Side-chain replacements in a nanobody against SdhE

The target is the FAD assembly factor SdhE from Alphaproteobacteria.

Target sequence: MPGKSLTSVKRGLRIAGRTLTVHISLKFDRGRSTMNYADRRKRALWRAGHRGTRELDLLMSQFAQDFLPTSETATQDAAQRMEQIEALQQVNDPDVQVWLQNPDSIPAELPEPLLSALRSFEYRT

Starting nanobody, numbered sequentially along the chain: EVQLVESGGGLVQPGGSLRLSCAASGRISDDYYMGWFRQAPGKGRELVASITWDGDLTYYPDSVEGRFTISRDNAKRMVYLQMNSLRAEDTAVYYCAAIPWGSPPYDADYWGQGTQVTVSS

Predicted complex (target, then binder):
Amino acid sequence: MPGKSLTSVKRGLRIAGRTLTVHISLKFDRGRSTMNYADRRKRALWRAGHRGTRELDLLMSQFAQDFLPTSETATQDAAQRMEQIEALQQVNDPDVQVWLQNPDSIPAELPEPLLSALRSFEYRT
Amino acid sequence: EVQLVESGGGLVQPGGSLRLSCAASGRISDDYYMGWFRQAPGKGRELVASITWDGDLTYYPDSVEGRFTISRDNAKRMVYLQMNSLRAEDTAVYYCAAIPWGSPPYDADYWGQGTQVTVSS
């Protein structure tokens, strides 16, 4: 069996005269993941609601629930969305909160469908 | 319809312990998870612990981690909060809540009436 692999994407961004480095790590060890889609979704939603601040808990819970299909077969890209939400949850919480609250802050280099989902996200009260 | 009733609050000295209980009337489906919240005078309601229906995932904020333990007994329809090493800042009304799965803890559908915990020497 191949060992685990680490893939990351690092991009510099200019926002209001500042350069911001966005580090997106796509960590996935195929040899370690034995969880089915439903269990992975359970863990992802749990993590989304327990970021440690009320505001981010509210934003991330709603985004994750919208972004992740309820079953693996509900959309063709369910597995891709799962990997992307798992990677998003490894990004620094302050950066993710700014992205969820300010669409023009979102790095253009993020992969689809995550990029479009973040850009169209509107928190509902 | 589900009602949640907390008990076990009281007056305790700093460093002491209390065990809170939350009794649910009727069955709460696996579409929910449970949480304990607290509210001190003049402050907002704060999550202090949460637990999945089957108990496999728990959460504690830094302010109580290592001191508070959430647990559940599904046969008895009970959720517990063991509070150890209590401090004056733990003084609050404590609430049990049932939250729809996939929702943040603050979007609870059911709340208890609360039980007072007072930590004072």

All structures and binding changes described here come from computation, and none has been checked by experiment.

(1) The first mutant changes the binder's D to Q at position 54, in CDR2, where D54 forms a salt bridge with target K42. Going by the prediction, I'd call this replacement neutral for binding, and the starting design remains the baseline. Q54 makes no lasting contact with the target, which suggests that this salt bridge contributes little.

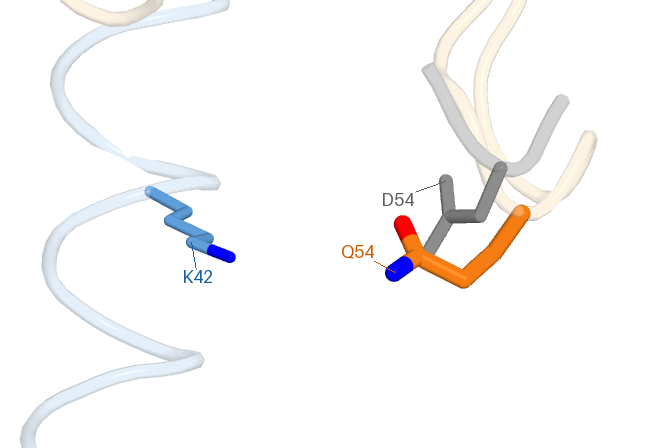
D to Q at position 54 beside target K42, with the old side chain in gray, the new one in orange and target residues in blue. Only one of the repeated predictions is pictured each time, with dashes for its possible hydrogen bonds; the text counts only contacts that most of the models share.

(2) Next comes D to E at position 56, another CDR2 residue paired with target K42. Should the binder carry this replacement, its predicted affinity holds about steady, so the baseline stays. The longer E56 pairs with target R43 instead, while binder T52 and D54 also let go of K42. The charge pairing along this basic stretch of helix appears adaptable.

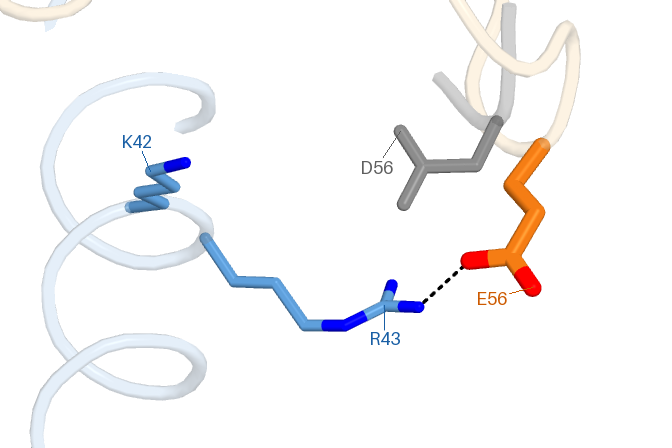
D to E at position 56, with target K42 and R43.

(3) In CDR3, P105 rests against target H50, and this mutant changes P to N at position 105. The replacement is likely a large setback for predicted binding and is dropped. No reliable bound arrangement emerges. Proline may matter both for its nonpolar ring and for the way it restrains the loop's backbone.

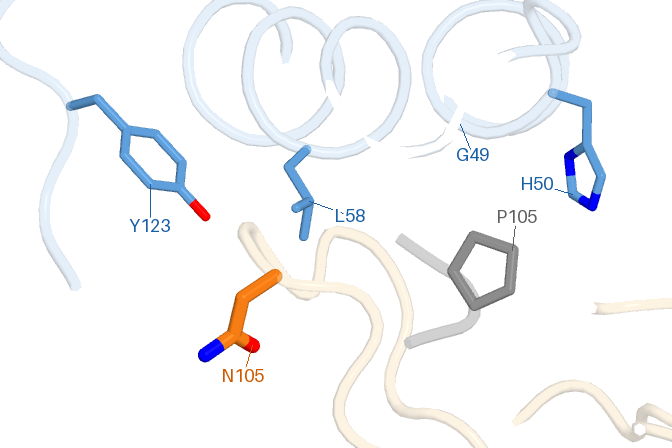
P to N at position 105, overlaid on the baseline pose, with target G49, H50, L58 and Y123.

(4) The change of Y to R at position 33 alters a CDR1 residue that lies against target W46 and H50. According to the prediction, it makes the binder far worse at holding the target, and Y33 stays. The mutant cannot be placed with confidence. A flexible, positively charged chain is probably a poor substitute for a ring that meets two other rings.

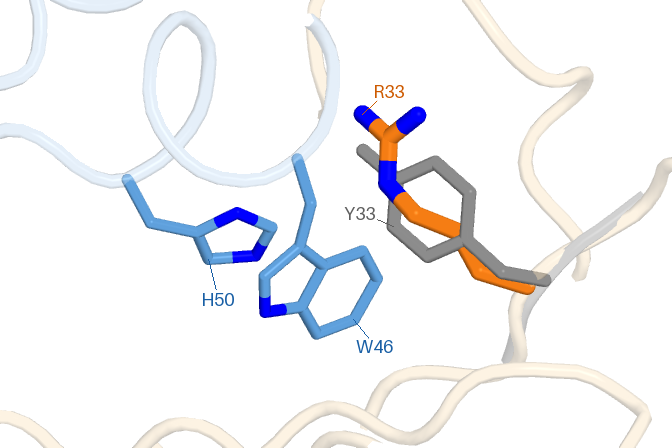
Y to R at position 33, overlaid on the baseline pose, with target W46 and H50.

(5) Binder Y59, in CDR2, also touches target W46 and H50. Swapped into the baseline, the change of Y to I at position 59 greatly impairs modelled binding and is not kept. I59 still reaches both residues and binder S50 gains packing against H50, while binder T52 and D56 lose target K42. These contacts hardly explain so large a loss, though a flat ring may fit here better than a branched chain.

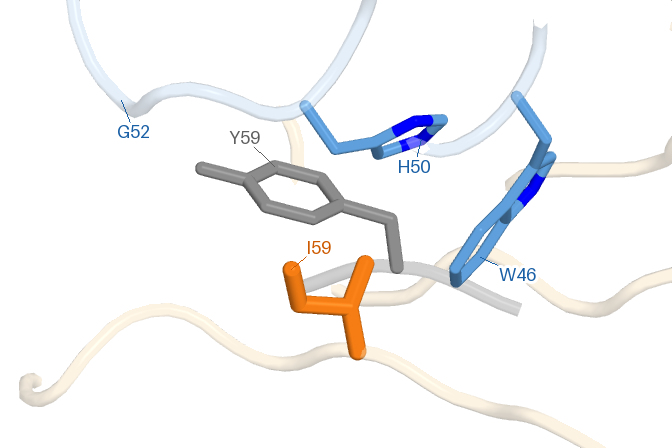
Y to I at position 59, with target W46, H50 and G52.

(6) This mutant combines D to P at position 54 with Y to D at position 106. Binder D54 pairs with target K42, and Y106, in CDR3, leans on target R54. The variant shows much poorer predicted binding and is set aside. Its position on the target is uncertain. Proline may distort CDR2, or the loss of the tyrosine ring may be costly, but the two effects cannot be separated.

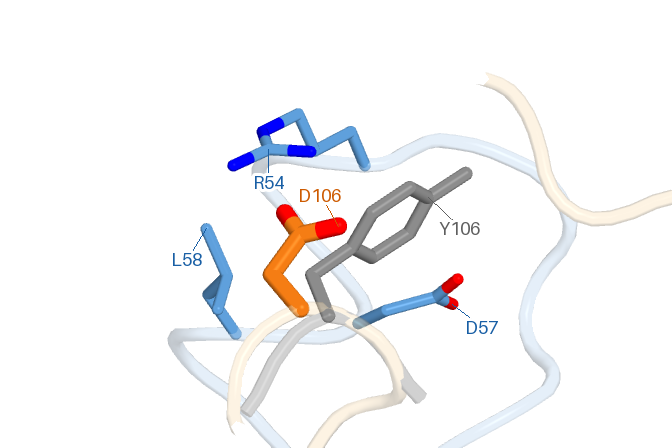
Y to D at position 106, overlaid on the baseline pose, with target R54, D57 and L58.

(7) Two CDR2 replacements come together, S to P at position 50 and D to V at position 56. Binder S50 touches target W46 and hydrogen-bonds to target H50, while D56 pairs with target K42. I'd call the pair a heavy loser for predicted binding, so the baseline stands. No dependable complex is obtained. Proline removes a hydroxyl and could disturb the strand, although valine may share the blame.

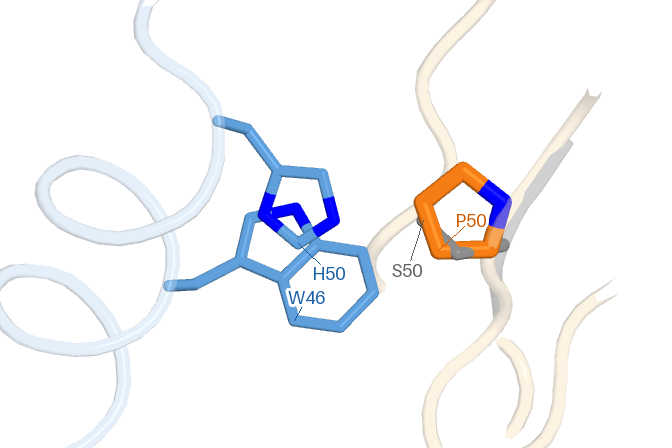
S to P at position 50, overlaid on the baseline pose, with target W46 and H50.

(8) Here the replacements are Y to W at position 33, facing target W46 and H50, and Y to T at position 106, facing target R54. Should the binder carry both, its affinity is expected to fall, and neither is kept. W33 retains both partners, but T106 only grazes R54. Binder D30 takes over target K42 from T52 and D54, and binder S50 shifts its packing from W46 to H50. The reduced contact with R54 is a plausible cause, as is the added bulk at position 33.

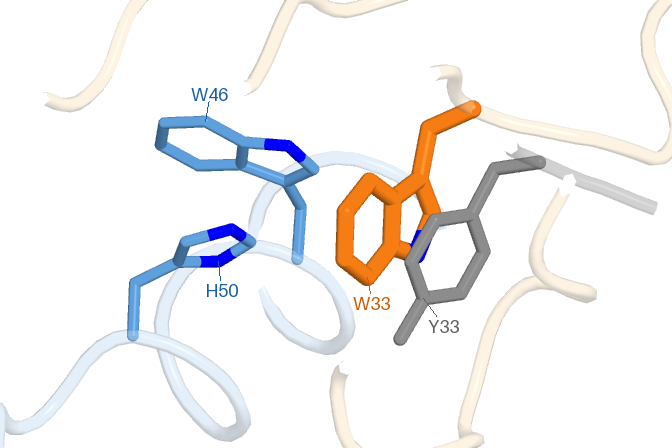
Y to W at position 33, with target W46 and H50.

(9) This mutant joins Y to F at position 59 with W to K at position 101. Y59 contacts target W46 and H50, while W101, in CDR3, contacts target K42 and W46. The combination is likely a major setback for computed binding and is discarded. There is no trustworthy pose to inspect. Lysine might be repelled by K42, or the hydroxyl of Y59 might matter.

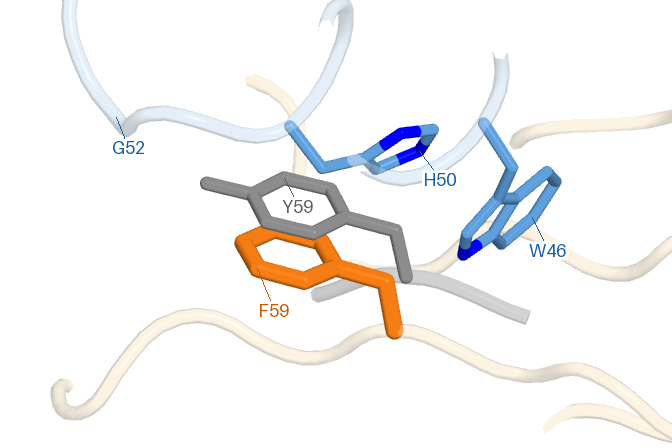
Y to F at position 59, with target W46, H50 and G52.

(10) The change of P to V at position 105 returns to the proline that sits against target H50. According to the prediction, valine makes the binder worse at holding the target, so P105 remains. V105 only brushes target G49, H50 and D57. Binder T52, D54 and D56 lose target K42, with D56 turning to R43. Valine costs less than asparagine, suggesting that nonpolar character helps but cannot replace proline's shape.

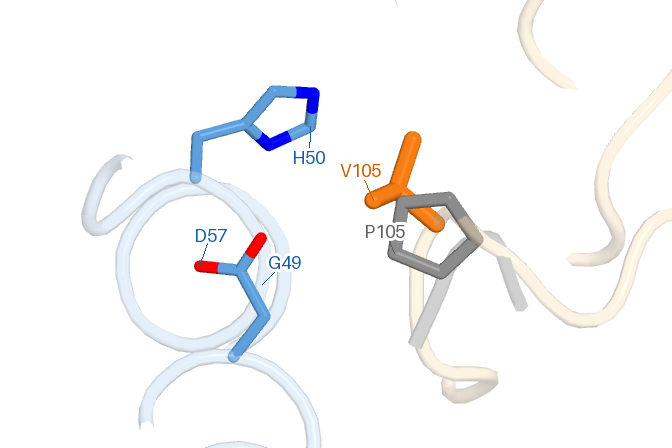
P to V at position 105, with target G49, H50 and D57.

(11) Binder S50 touches target W46 and hydrogen-bonds to target H50. Introduced into the baseline, S to W at position 50 severely impairs predicted binding and goes no further. The model finds no convincing way to seat the binder, probably because an indole is too large for the space that serine occupies.

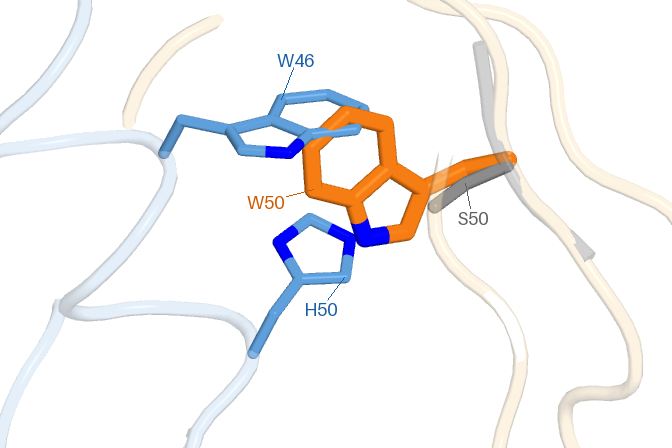
S to W at position 50, overlaid on the baseline pose, with target W46 and H50.

(12) Now L to F at position 57 accompanies P to G at position 104. L57, in CDR2, lies against target R43 and W46, and P104, in CDR3, against target D57, L58 and S61. This variant shows poorer computed binding and is not adopted. F57 keeps its partners, whereas G104 barely reaches S61. Binder T52, D54 and D56 lose target K42, though binder R45 gains a backbone hydrogen bond with target R54. Lost packing and a looser CDR3 are plausible causes, but phenylalanine may contribute.

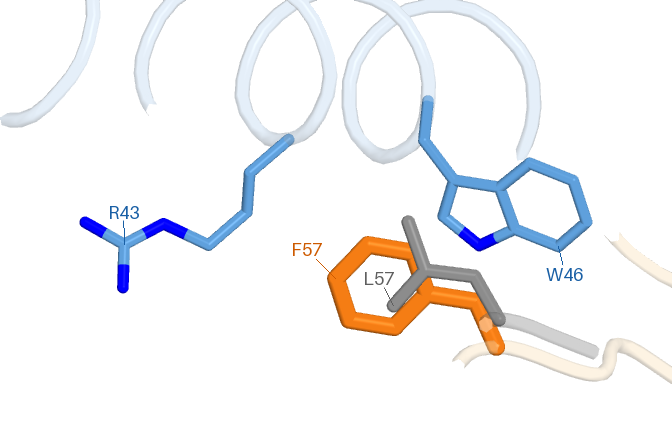
L to F at position 57, with target R43 and W46.

(13) This mutant changes W to Q at position 101, where the indole rests on target K42 and W46. The replacement is likely an improvement in predicted binding, and it becomes the new baseline. Q101 touches K42 only lightly, so the contacts do not explain the gain. A smaller, uncharged polar side chain may simply sit more comfortably beside the lysine.

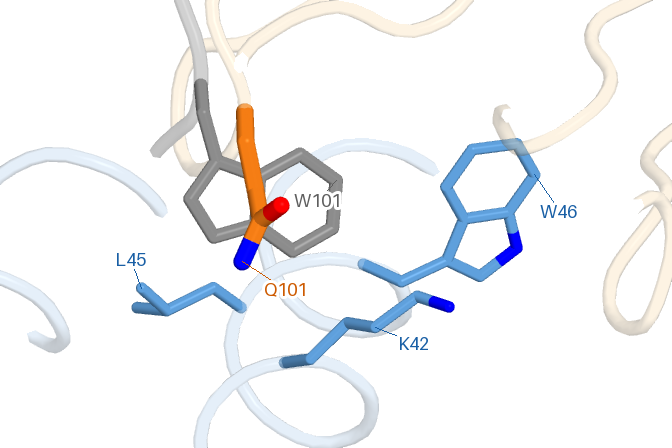
W to Q at position 101, with target K42, L45 and W46.

(14) With Q101 in place, T to R at position 52 is paired with Y to F at position 59. In the starting design, T52 of CDR2 touches target K42 and W46, and Y59 touches W46 and H50. From the computation, I'd call this pair a loser for binding by a wide margin, and the baseline is unchanged. The bound arrangement is unresolved. Arginine may crowd the site or repel K42. Both mutants containing F59 fare badly, but neither tests it alone.

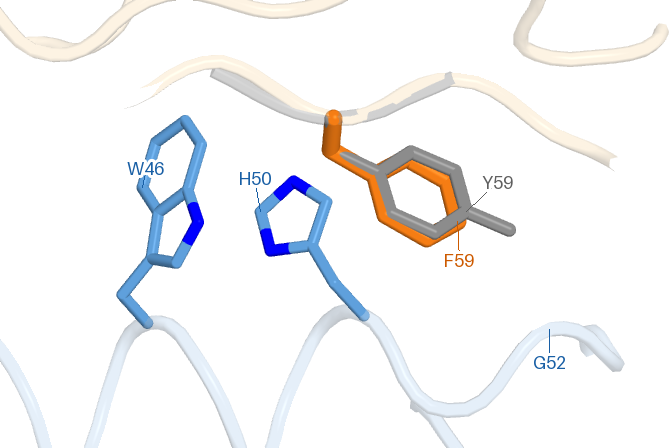
Y to F at position 59, overlaid on the baseline pose, with target W46, H50 and G52.

(15) Adjacent CDR2 residues change together, S to D at position 50 and I to F at position 51. In the baseline, S50 contacts target W46 and H50 and hydrogen-bonds to the latter, while I51 skims W46. Should the binder carry both replacements, its predicted affinity rises, so they join Q101 in the baseline. D50 keeps the packing and hydrogen bond with H50, and F51 still only skims W46. Binder T52, D54 and D56 release target K42, while binder D30 forms a salt bridge with it and W53 settles against target D39 and K42. A carboxylate may suit the histidine better, or F51 may reposition the loop, so neither earns the credit alone.

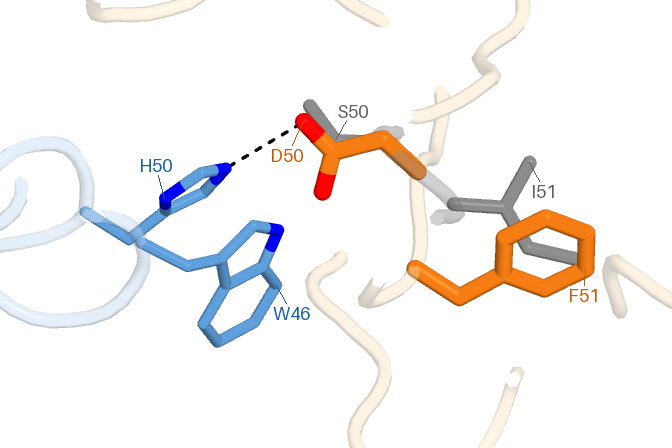
S to D at position 50 and I to F at position 51, with target W46 and H50.

(16) The next mutant changes D to T at position 50, replacing the aspartate that hydrogen-bonds to target H50. According to the prediction, this makes the binder much worse at holding the target, and D50 is retained. No clear pose emerges. Since serine is tolerated in earlier baselines, loss of charge may not be the whole reason, and threonine's branch next to the backbone may fit poorly.

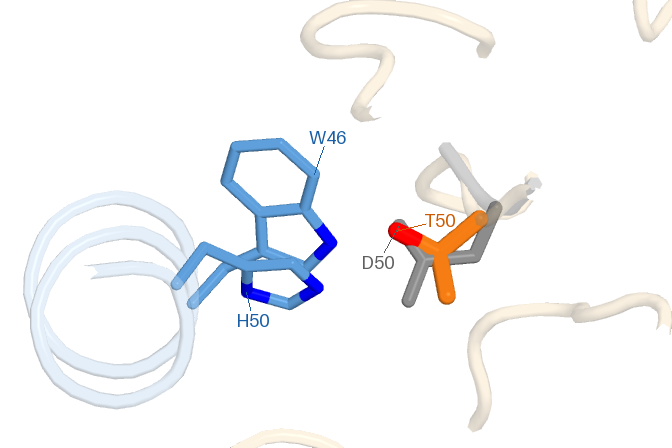
D to T at position 50, overlaid on the baseline pose, with target W46 and H50.

(17) In CDR3, P to V at position 104 is combined with Y to F at position 106. P104 now contacts target G49, D57 and S61. Y106 lies against target R54 and D57, hydrogen-bonding to D57 and to the backbone of R54. Swapped into the baseline, the pair sharply impairs modelled binding and is rejected. V104 touches target D57 and L58, and F106 keeps only its packing against R54. The missing hydroxyl accounts for the lost hydrogen bonds, though removing the proline may also hurt.

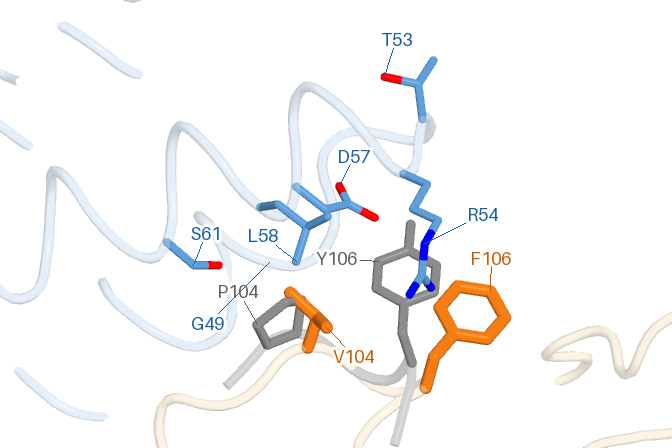
P to V at position 104 and Y to F at position 106, with target G49, T53, R54, D57, L58 and S61.

(18) This mutant changes W to F at position 53, a CDR2 residue resting on target D39 and K42. The variant shows essentially unchanged predicted binding, so the baseline keeps W53. F53 contacts the same two residues, suggesting that a smaller aromatic ring is enough here.

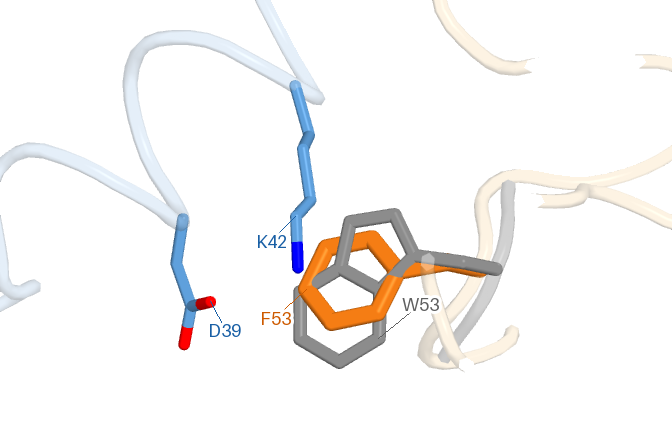
W to F at position 53, with target D39 and K42.

The best design overall is mutant 15, which carries S to D at position 50, I to F at position 51 and W to Q at position 101. Its predicted binding is far better than that of the starting design, and its interface is modelled with confidence.

Final sequence: EVQLVESGGGLVQPGGSLRLSCAASGRISDDYYMGWFRQAPGKGRELVADFTWDGDLTYYPDSVEGRFTISRDNAKRMVYLQMNSLRAEDTAVYYCAAIPQGSPPYDADYWGQGTQVTVSS

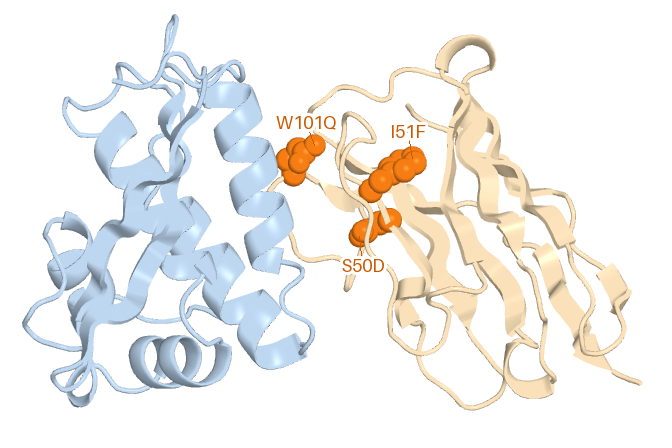
The whole final complex, with the target in pale blue, the binder in pale orange and the side chains that differ from the start as orange spheres.

The predictions favor a binder that surrounds target W46 and H50 with tyrosines at positions 33 and 59, proline at 105 and a small polar hydrogen-bonding residue at 50, best seen as aspartate together with F51. Binder T52 and L57 add packing against W46. On the neighboring target patch around R54, D57 and S61, the predictions favor proline at 104 and tyrosine at 106, although these positions are changed only in pairs.

Near target D39, K42 and R43 there appears to be more freedom. Glutamine is preferred to tryptophan at binder position 101, either tryptophan or phenylalanine serves at 53, and the salt bridges can shift, ending with binder D30 on K42 and D56 on R43. The predictions disfavor tryptophan or threonine at 50, arginine at 33, isoleucine at 59 and giving up the proline at 105. With less certainty, they also argue against positive charge at 52 or 101 and against removing the tyrosine hydroxyls at 59 and 106.